# Substitutions in a minibinder against a Frankia RICIN domain-containing protein

The starting design was a 71-residue minibinder that laid its third strand along strands of a RICIN domain-containing protein from unclassified Frankia.

Target: PAAGDASAGRVASAAGSVAPRPQPAAANAGNPAAAPAAAAAPAPVPAAPAAPASKTWVDTATGACLDSDGSRVYTLGCNGGDYQQWIRDGLRLRNVHFGNCLTSKAGGYNAEGAQYPDGLYVIACDGSSSQQWVAASGTRFGQTLRNAGTGKCLDSNQSSPEGKGYQAYMLPCNGGNYQNWT

Starting binder: MKKLLLVPIRENKRRILLLVVEEIIEKDAFAVNYKKPNPTIEEFKNSPQVKEFIEELKKEYPDYEIVWVDD

Co-folded model of the target and the binder:
Amino acid sequence: PAAGDASAGRVASAAGSVAPRPQPAAANAGNPAAAPAAAAAPAPVPAAPAAPASKTWVDTATGACLDSDGSRVYTLGCNGGDYQQWIRDGLRLRNVHFGNCLTSKAGGYNAEGAQYPDGLYVIACDGSSSQQWVAASGTRFGQTLRNAGTGKCLDSNQSSPEGKGYQAYMLPCNGGNYQNWT
Amino acid sequence: MKKLLLVPIRENKRRILLLVVEEIIEKDAFAVNYKKPNPTIEEFKNSPQVKEFIEELKKEYPDYEIVWVDD
Repeated sequence: PAAGDASAGRVASAAGSVAPRPQPAAANAGNPAAAPAAAAAPAPVPAAPAAPASKTWVDTATGACLDSDGSRVYTLGCNGGDYQQWIRDGLRLRNVHFGNCLTSKAGGYNAEGAQYPDGLYVIACDGSSSQQWVAASGTRFGQTLRNAGTGKCLDSNQSSPEGKGYQAYMLPCNGGNYQNWT
Repeated sequence: MKKLLLVPIRENKRRILLLVVEEIIEKDAFAVNYKKPNPTIEEFKNSPQVKEFIEELKKEYPDYEIVWVDD
């Protein structure tokens, strides 16, 4: 397979202006937007000084914060706790409470060749591309978080419940609000 | 000297995406689409298309050190 059997060129950034795709984990498309205003974050706080500081990552579509229990990753109503605080350490996202790194690895394939969902979890920081997260500024007010190992983007949706919050998972980058984090 | 990070990603079995990253922010992207299954990442890095793209980046960003990021 020589390089002559390929086409190449510059392409649009991950946060391009494409329309949002349908949600793949929409087991329940019901929309309990019943508490929309109450979930609104306070007015934006001025940016902290350049020193690396922890922050929350709020899904702009659901208003929920990226959270971890030391193993699993999901979103949960923002509560001010350090389980929801993440340090941007180079390309890594390190949980303040547990000190481990947000990680995703590609799903395996079933016998029919269909791919299982990618994994999403926290484990000890190891420097691998599975723990590298690239941000892109799109035409929207948040950032996407793309995993360098898989090329997919962090996503969460209120129609995918998990405990008192919502599931977090990986999908092809689509520019939608469920993949925009603040 | 500022750095531009080159981050190769296998998007699927026929496409490798090369992200150009300043600090943590994607600034540009270069994709190669193959008619056959993707080459190894090492073959991709050494391919004529990628080498030409890197030479273009050096001209566009002369004050940056260009660094590959992969494991």

All structures and binding effects were predicted from modelled interfaces, not measured.

The binder's backbone at Ala29, Ala31, Asn33 and Lys35 hydrogen-bonded to target Val11, Gly9, Ser7 and Asp5, while Ile24 and Glu26 paired with target Ala135. Binder Phe30, Phe53, Asp28, Glu56 and Glu60 surrounded target Arg10.

Each mutant was compared with the parent sequence, the best design at that point. Residues below are the binder's unless marked as the target's.

## Val24, Asp33 and Phe34

With valine in place of Ile24, aspartate in place of Asn33 and phenylalanine in place of Tyr34, the predicted interaction suffered badly. Loop residue Ile24 had rested against target Arg88 and Leu91, Asn33 had paired with target Ser7, and Tyr34 had touched target Ala6. The mutant could not be placed reliably, leaving the cause unresolved.

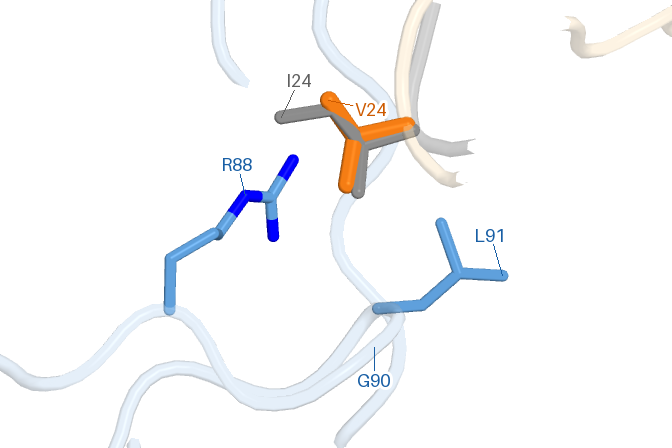
Valine (orange) in place of Ile24 (gray), with target Arg88, Gly90 and Leu91 (blue). Here and below, any dashes link polar atoms that lie close in one sampled model; the text counts only contacts that most of the models share.

## Asn19, Arg32 and Asn60

The mutant with asparagine in place of both Leu19 and Glu60, and arginine in place of Val32, was a far weaker predicted binder. No dependable arrangement emerged. Polar groups may have suited the nonpolar contacts poorly (Leu19 with target Val134, Val32 with target Ala8), and Glu60's charge was also gone.

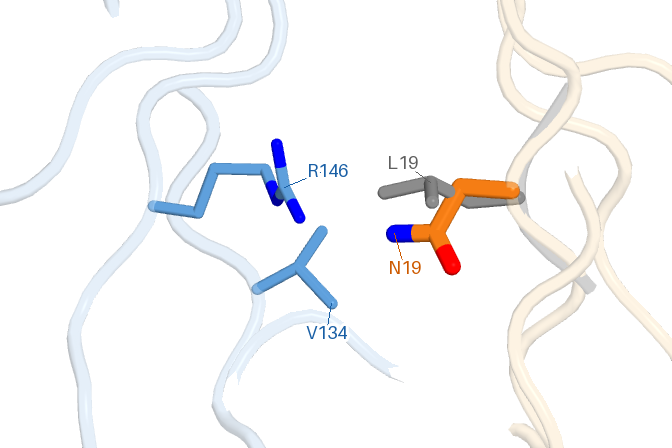
Asparagine in place of Leu19, overlaid on the earlier pose, with target Val134 and Arg146.

## Arg9, Gln24 and Asp34

With arginine in place of Ile9, glutamine in place of Ile24 and aspartate in place of Tyr34, binding was expected to fall sharply. First-strand Ile9 had lain against target Ala148 and Gly151. Making three packing residues more polar plausibly cost hydrophobic contact, although the mutant's placement was too uncertain to show this.

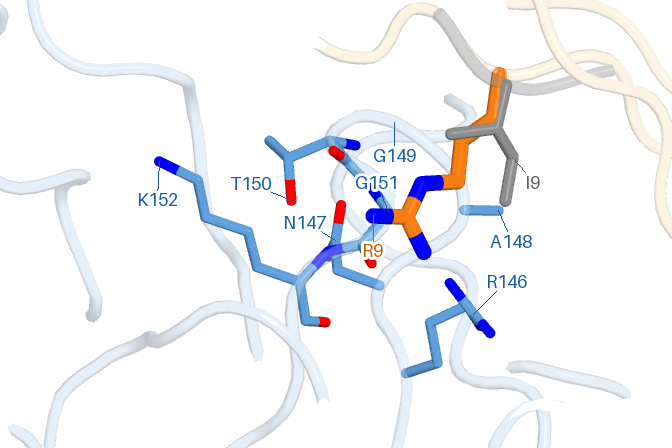
Arginine in place of Ile9, overlaid on the earlier pose, with target Arg146, Ala148 and Gly151.

## Gly24 and Pro35

Glycine in place of Ile24 and proline in place of Lys35, versus the parent sequence: predicted to be far stronger. Gly24 kept its pairing with target Ala135 and traded side-chain packing for a backbone hydrogen bond to target Arg88. Pro35 lost the backbone bond to target Asp5 but nestled against that residue and target Ala6.

Elsewhere, Leu5 reached target Leu91 and Ile9 reached target Arg146, which lost its salt bridge to Glu26. Glycine's freedom may have relaxed one loop while proline stiffened another. Neither was tested alone, and both were carried forward.

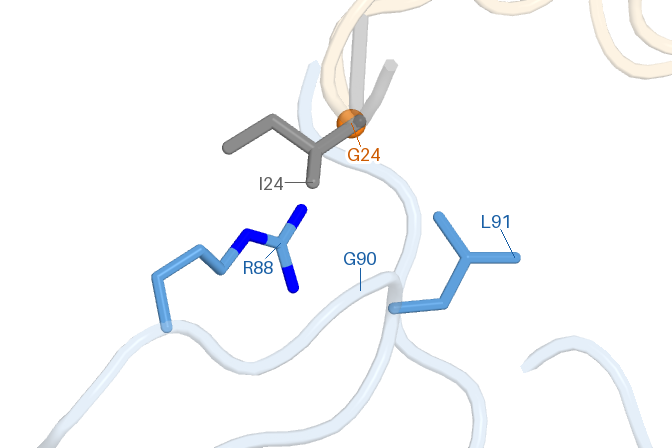
Glycine in place of Ile24, with target Arg88, Gly90 and Leu91.

## Asp8, Gln26 and Gln30

With aspartate in place of Pro8 and glutamine in place of both Glu26 and Phe30, predicted binding went down steeply. No trustworthy pose remained. Pro8 had been peripheral, but Glu26 had hydrogen-bonded to target Ser13 and Phe30 had covered target Ala8, Gly9 and Arg10, making those third-strand substitutions the likelier causes.

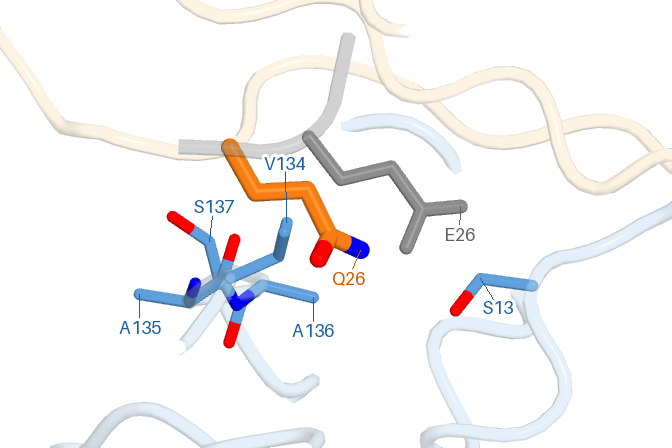
Glutamine in place of Glu26, overlaid on the earlier pose, with target Ser13 and Ala135.

## Trp24, Thr33 and Gly53

Tryptophan in place of Gly24, threonine in place of Asn33 and glycine in place of Phe53 were evaluated, and modelled binding was much weaker. Trp24 leaned on target Arg88 without the hydrogen bond, and Thr33 kept only its backbone bond to target Ser7. Gly53 gave up target Arg10 and may have loosened the second helix. Phe30 also slipped off target Ala8 and Gly9.

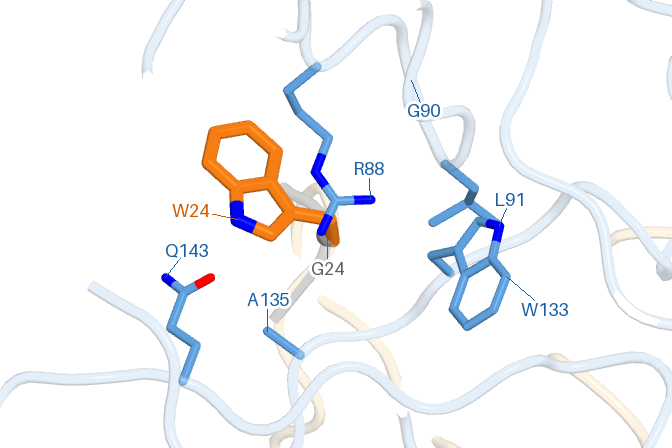
Tryptophan in place of Gly24, with target Arg88, Leu91 and Ala135.

## Tyr25, Leu30 and Ile60

With tyrosine in place of Ile25, leucine in place of Phe30 and isoleucine in place of Glu60, the computed interaction suffered greatly. Tyr25 gained a hydrogen bond to target Gln143, but target Arg10 lost both Phe30's ring and Glu60's salt bridge. Aromatic faces and carboxylates suit arginine's flat, positive end, so those losses probably outweighed the gain.

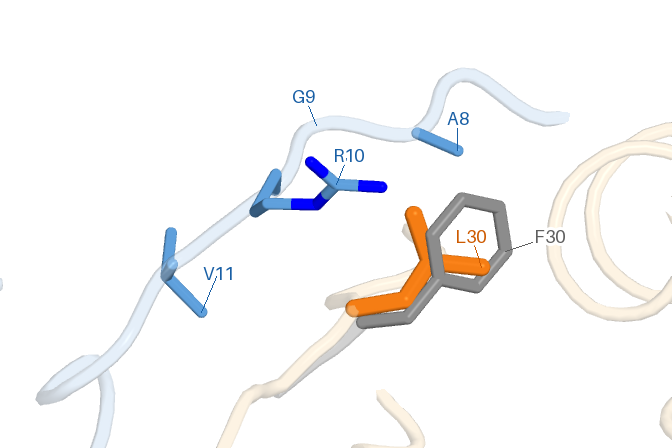
Leucine in place of Phe30, with target Ala8, Gly9 and Arg10.

## Ser33 and Tyr35

Serine in place of Asn33 and tyrosine in place of Pro35 made an about equally effective predicted binder. Ser33 dropped the side-chain hydrogen bond to target Ser7, while Tyr35 exchanged proline's packing for a backbone bond to target Asp5. Preserved backbone pairing may explain the tolerance. The parent sequence was kept.

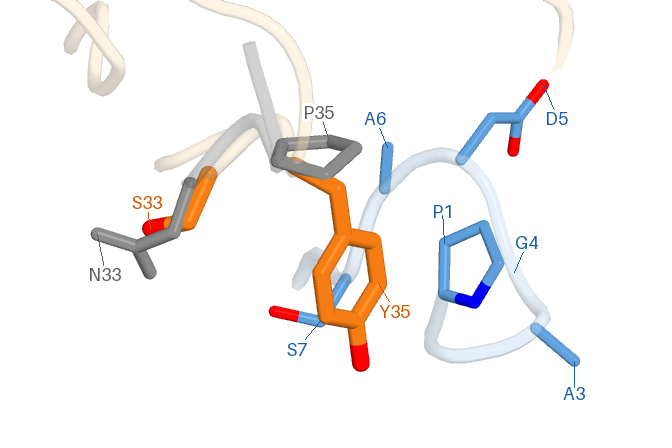
Tyrosine in place of Pro35 and serine in place of Asn33, with target Asp5, Ala6 and Ser7.

## Tyr29 and Gln30

With tyrosine in place of Ala29 and glutamine in place of Phe30, binding was expected to decrease greatly. The complex had no convincing geometry. Tyrosine may have crowded the pairing with target Val11, or glutamine may have been a poor replacement for the ring over target Arg10.

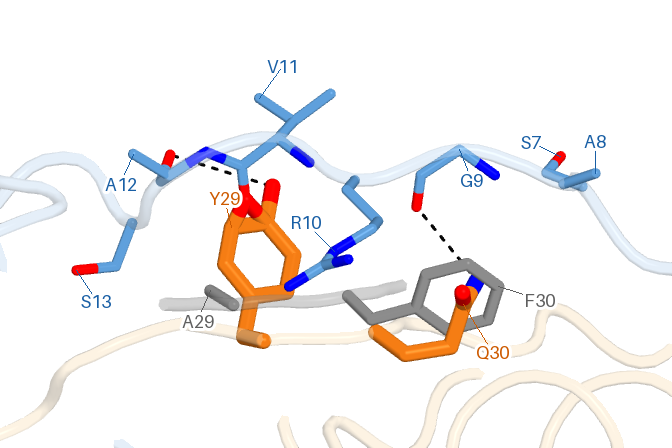
Tyrosine in place of Ala29 and glutamine in place of Phe30, with target Arg10 and Val11.

## Phe25 and Trp57

Phenylalanine in place of Ile25 and tryptophan in place of Leu57, versus the parent sequence: predicted to be roughly equivalent. Phe25 settled against target Ala135, Ala136 and Gln143. On the helix, Trp57 only grazed target Arg10, and Glu60's salt bridge disappeared. Gain and loss may have cancelled, and neither substitution was retained.

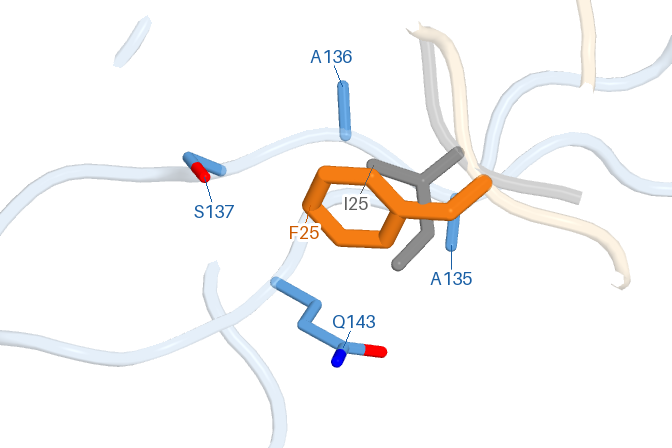
Phenylalanine in place of Ile25, with target Ala135, Ala136 and Gln143.

## Tyr15 and Gln30

With tyrosine in place of Arg15 and glutamine in place of Phe30, predicted binding dropped a long way. Second-strand Arg15 had only brushed target Val11. As with both earlier Gln30 mutants, no reliable pose was found, which implicated the missing ring without isolating it.

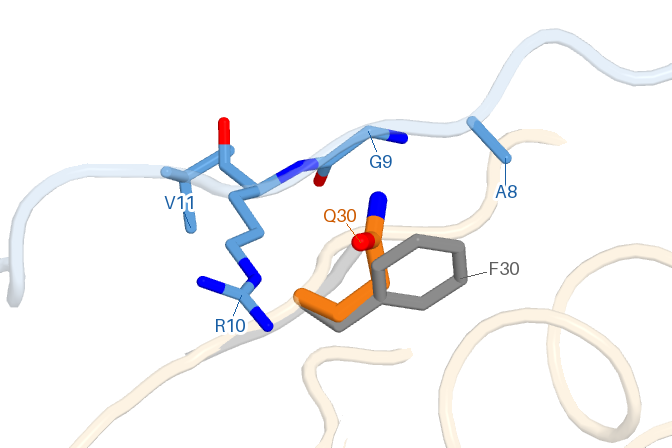
Glutamine in place of Phe30, overlaid on the earlier pose, with target Gly9 and Arg10.

## Val11, Thr15 and Thr33

Valine in place of Glu11 and threonine in place of both Arg15 and Asn33 were evaluated, and modelled binding was weaker. Positions 11 and 15 made little contact before or after. Thr33 lacked the side-chain bond to target Ser7, but so had the tolerated Ser33. Asp28's lost packing against target Arg10 may have mattered more.

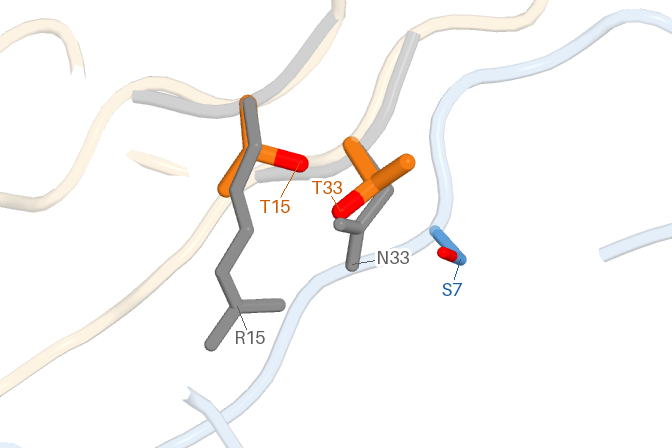
Threonine in place of Asn33 and Arg15, the old binder overlaid on the new pose, with target Ser7.

## Gln5, Pro10 and Met11

With glutamine in place of Leu5, proline in place of the binder's Arg10 and methionine in place of Glu11, the predicted interaction benefited. Gln5 largely withdrew from target Leu91, while Pro10 and Met11 merely skimmed the stretch from target Arg146 to Gly151. These light first-strand contacts did not explain the gain. All three substitutions were carried forward.

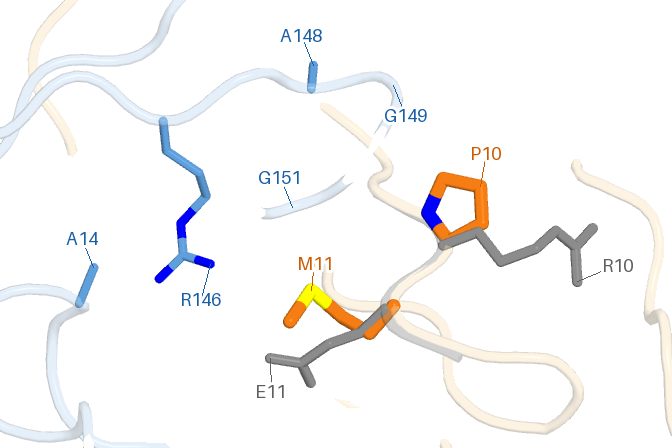
Proline in place of Arg10 and methionine in place of Glu11, with target Arg146, Ala148 and Gly151.

## Ala19, Leu29 and Ile32

Alanine in place of Leu19, leucine in place of Ala29 and isoleucine in place of Val32 made a stronger predicted binder. Leu29 kept its backbone bond and added packing against target Val11 and Ser13, while Met11 settled onto target Gly151. This new contact may have outweighed the looser fit of Ala19 at target Val134 and Ile32 at target Ala8. All three joined the parent sequence.

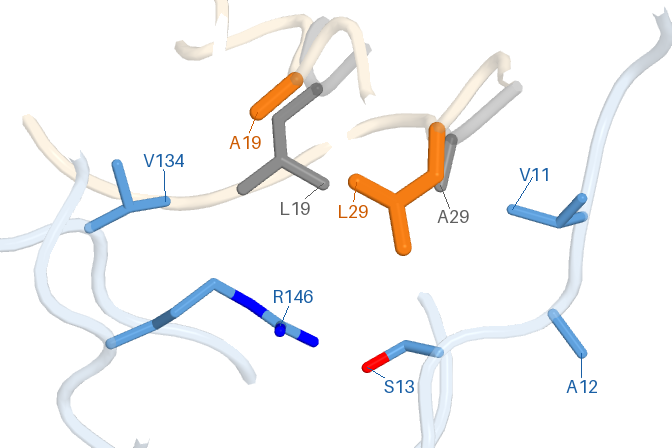
Leucine in place of Ala29 and alanine in place of Leu19, with target Val11, Ser13 and Val134.

## Glu30 and Pro60

With glutamate in place of Phe30 and proline in place of Glu60, binding was expected to decrease. Neither new residue held a steady contact, even though glutamate could in principle pair with target Arg10. Neighbouring Leu29 and Ala31 also lost packing, suggesting that the ring had helped seat the strand.

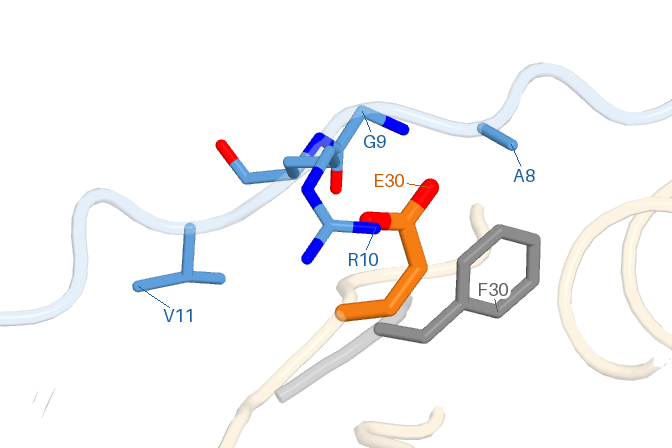
Glutamate in place of Phe30, with target Ala8, Gly9 and Arg10.

## Val9, Glu11 and His31

Valine in place of Ile9, glutamate in place of Met11 and histidine in place of Ala31, versus the parent sequence: predicted to be weaker. The shorter Val9 no longer reached target Arg146, which formed a salt bridge with Glu11. His31 added contacts with target Ala8 and Gly9, but Leu29 left target Ser13 and Glu56 lost its bridge to target Arg10. Histidine's bulk may have shifted the strand.

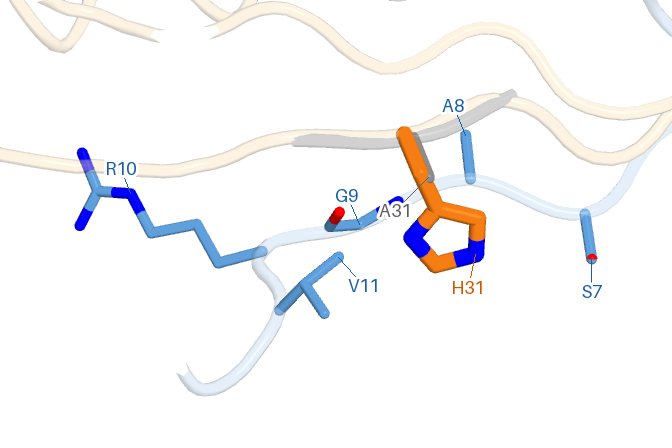
Histidine in place of Ala31, with target Ala8, Gly9 and Val11.

## Ile7, Ala24 and Phe69

With isoleucine in place of Val7, alanine in place of Gly24 and phenylalanine in place of Val69, computed binding went down sharply. Ile7 stayed marginal, and Phe69 gained packing against target Leu91 and Gln132. Ala24, like Trp24, lost the hydrogen bond to target Arg88, suggesting that even a methyl group disturbed this loop.

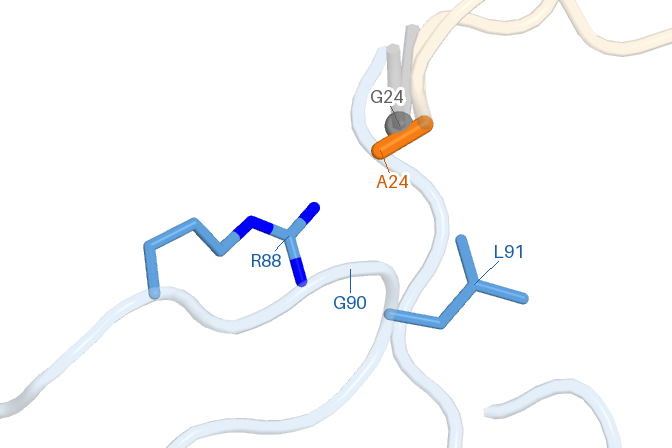
Alanine in place of Gly24, with target Arg88, Gly90 and Leu91.

## Ser7 and Phe61

Serine in place of Val7 and phenylalanine in place of Tyr61 were evaluated, and predicted binding was far weaker. The mutant's placement was uncertain. Val7 had only lightly touched target Leu91, Val134 and nearby residues, and Tyr61 had no stable contact, so the contacts explained little. Serine may have destabilized the first strand.

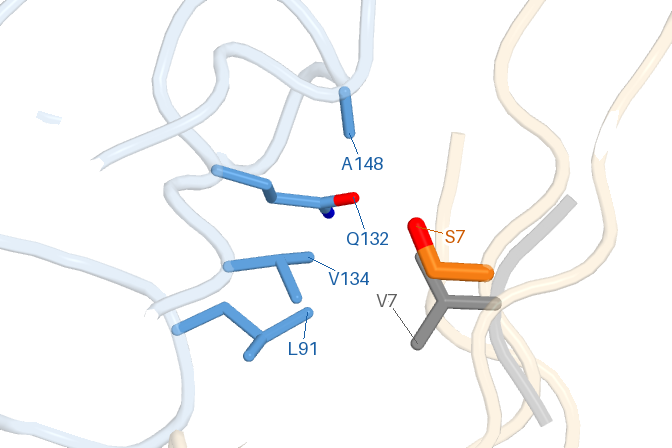
Serine in place of Val7, with target Leu91, Gln132, Val134 and Ala148.

## The resulting design and the target's preferences

The best design carried Gln5, Pro10, Met11, Ala19, Gly24, Leu29, Ile32 and Pro35. It was predicted to bind far better than the start, through a confidently modelled interface.

Final binder: MKKLQLVPIPMNKRRILLAVVEEGIEKDLFAINYPKPNPTIEEFKNSPQVKEFIEELKKEYPDYEIVWVDD

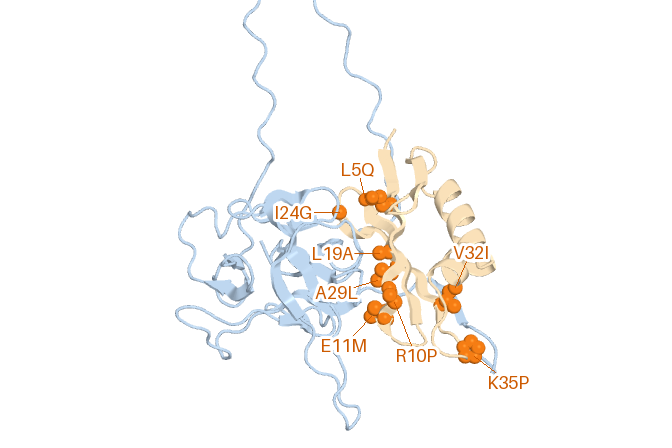
The final complex, with the target pale blue, the binder pale orange and substituted side chains as orange spheres.

The predictions favored backbone pairing from positions 29, 31 and 33 to target Val11, Gly9 and Ser7, and from 24 and 26 to target Ala135. Along that stretch they preferred glycine at 24, leucine at 29 and a small residue at 31. Target Arg10 was best served by aromatic Phe30 and Phe53 together with acidic Asp28, Glu56 and Glu60, while hydrophobic Ile9, Met11 and Val21 covered target Ala148, Gly151 and Val134.

Positions 25, 33 and 35 allowed some variation. The predictions disfavored mutants that removed the ring at 30, added a side chain to Gly24, made positions 7 or 9 polar, or stripped several partners from target Arg10. Because substitutions always came in groups, each single-position preference remained an inference.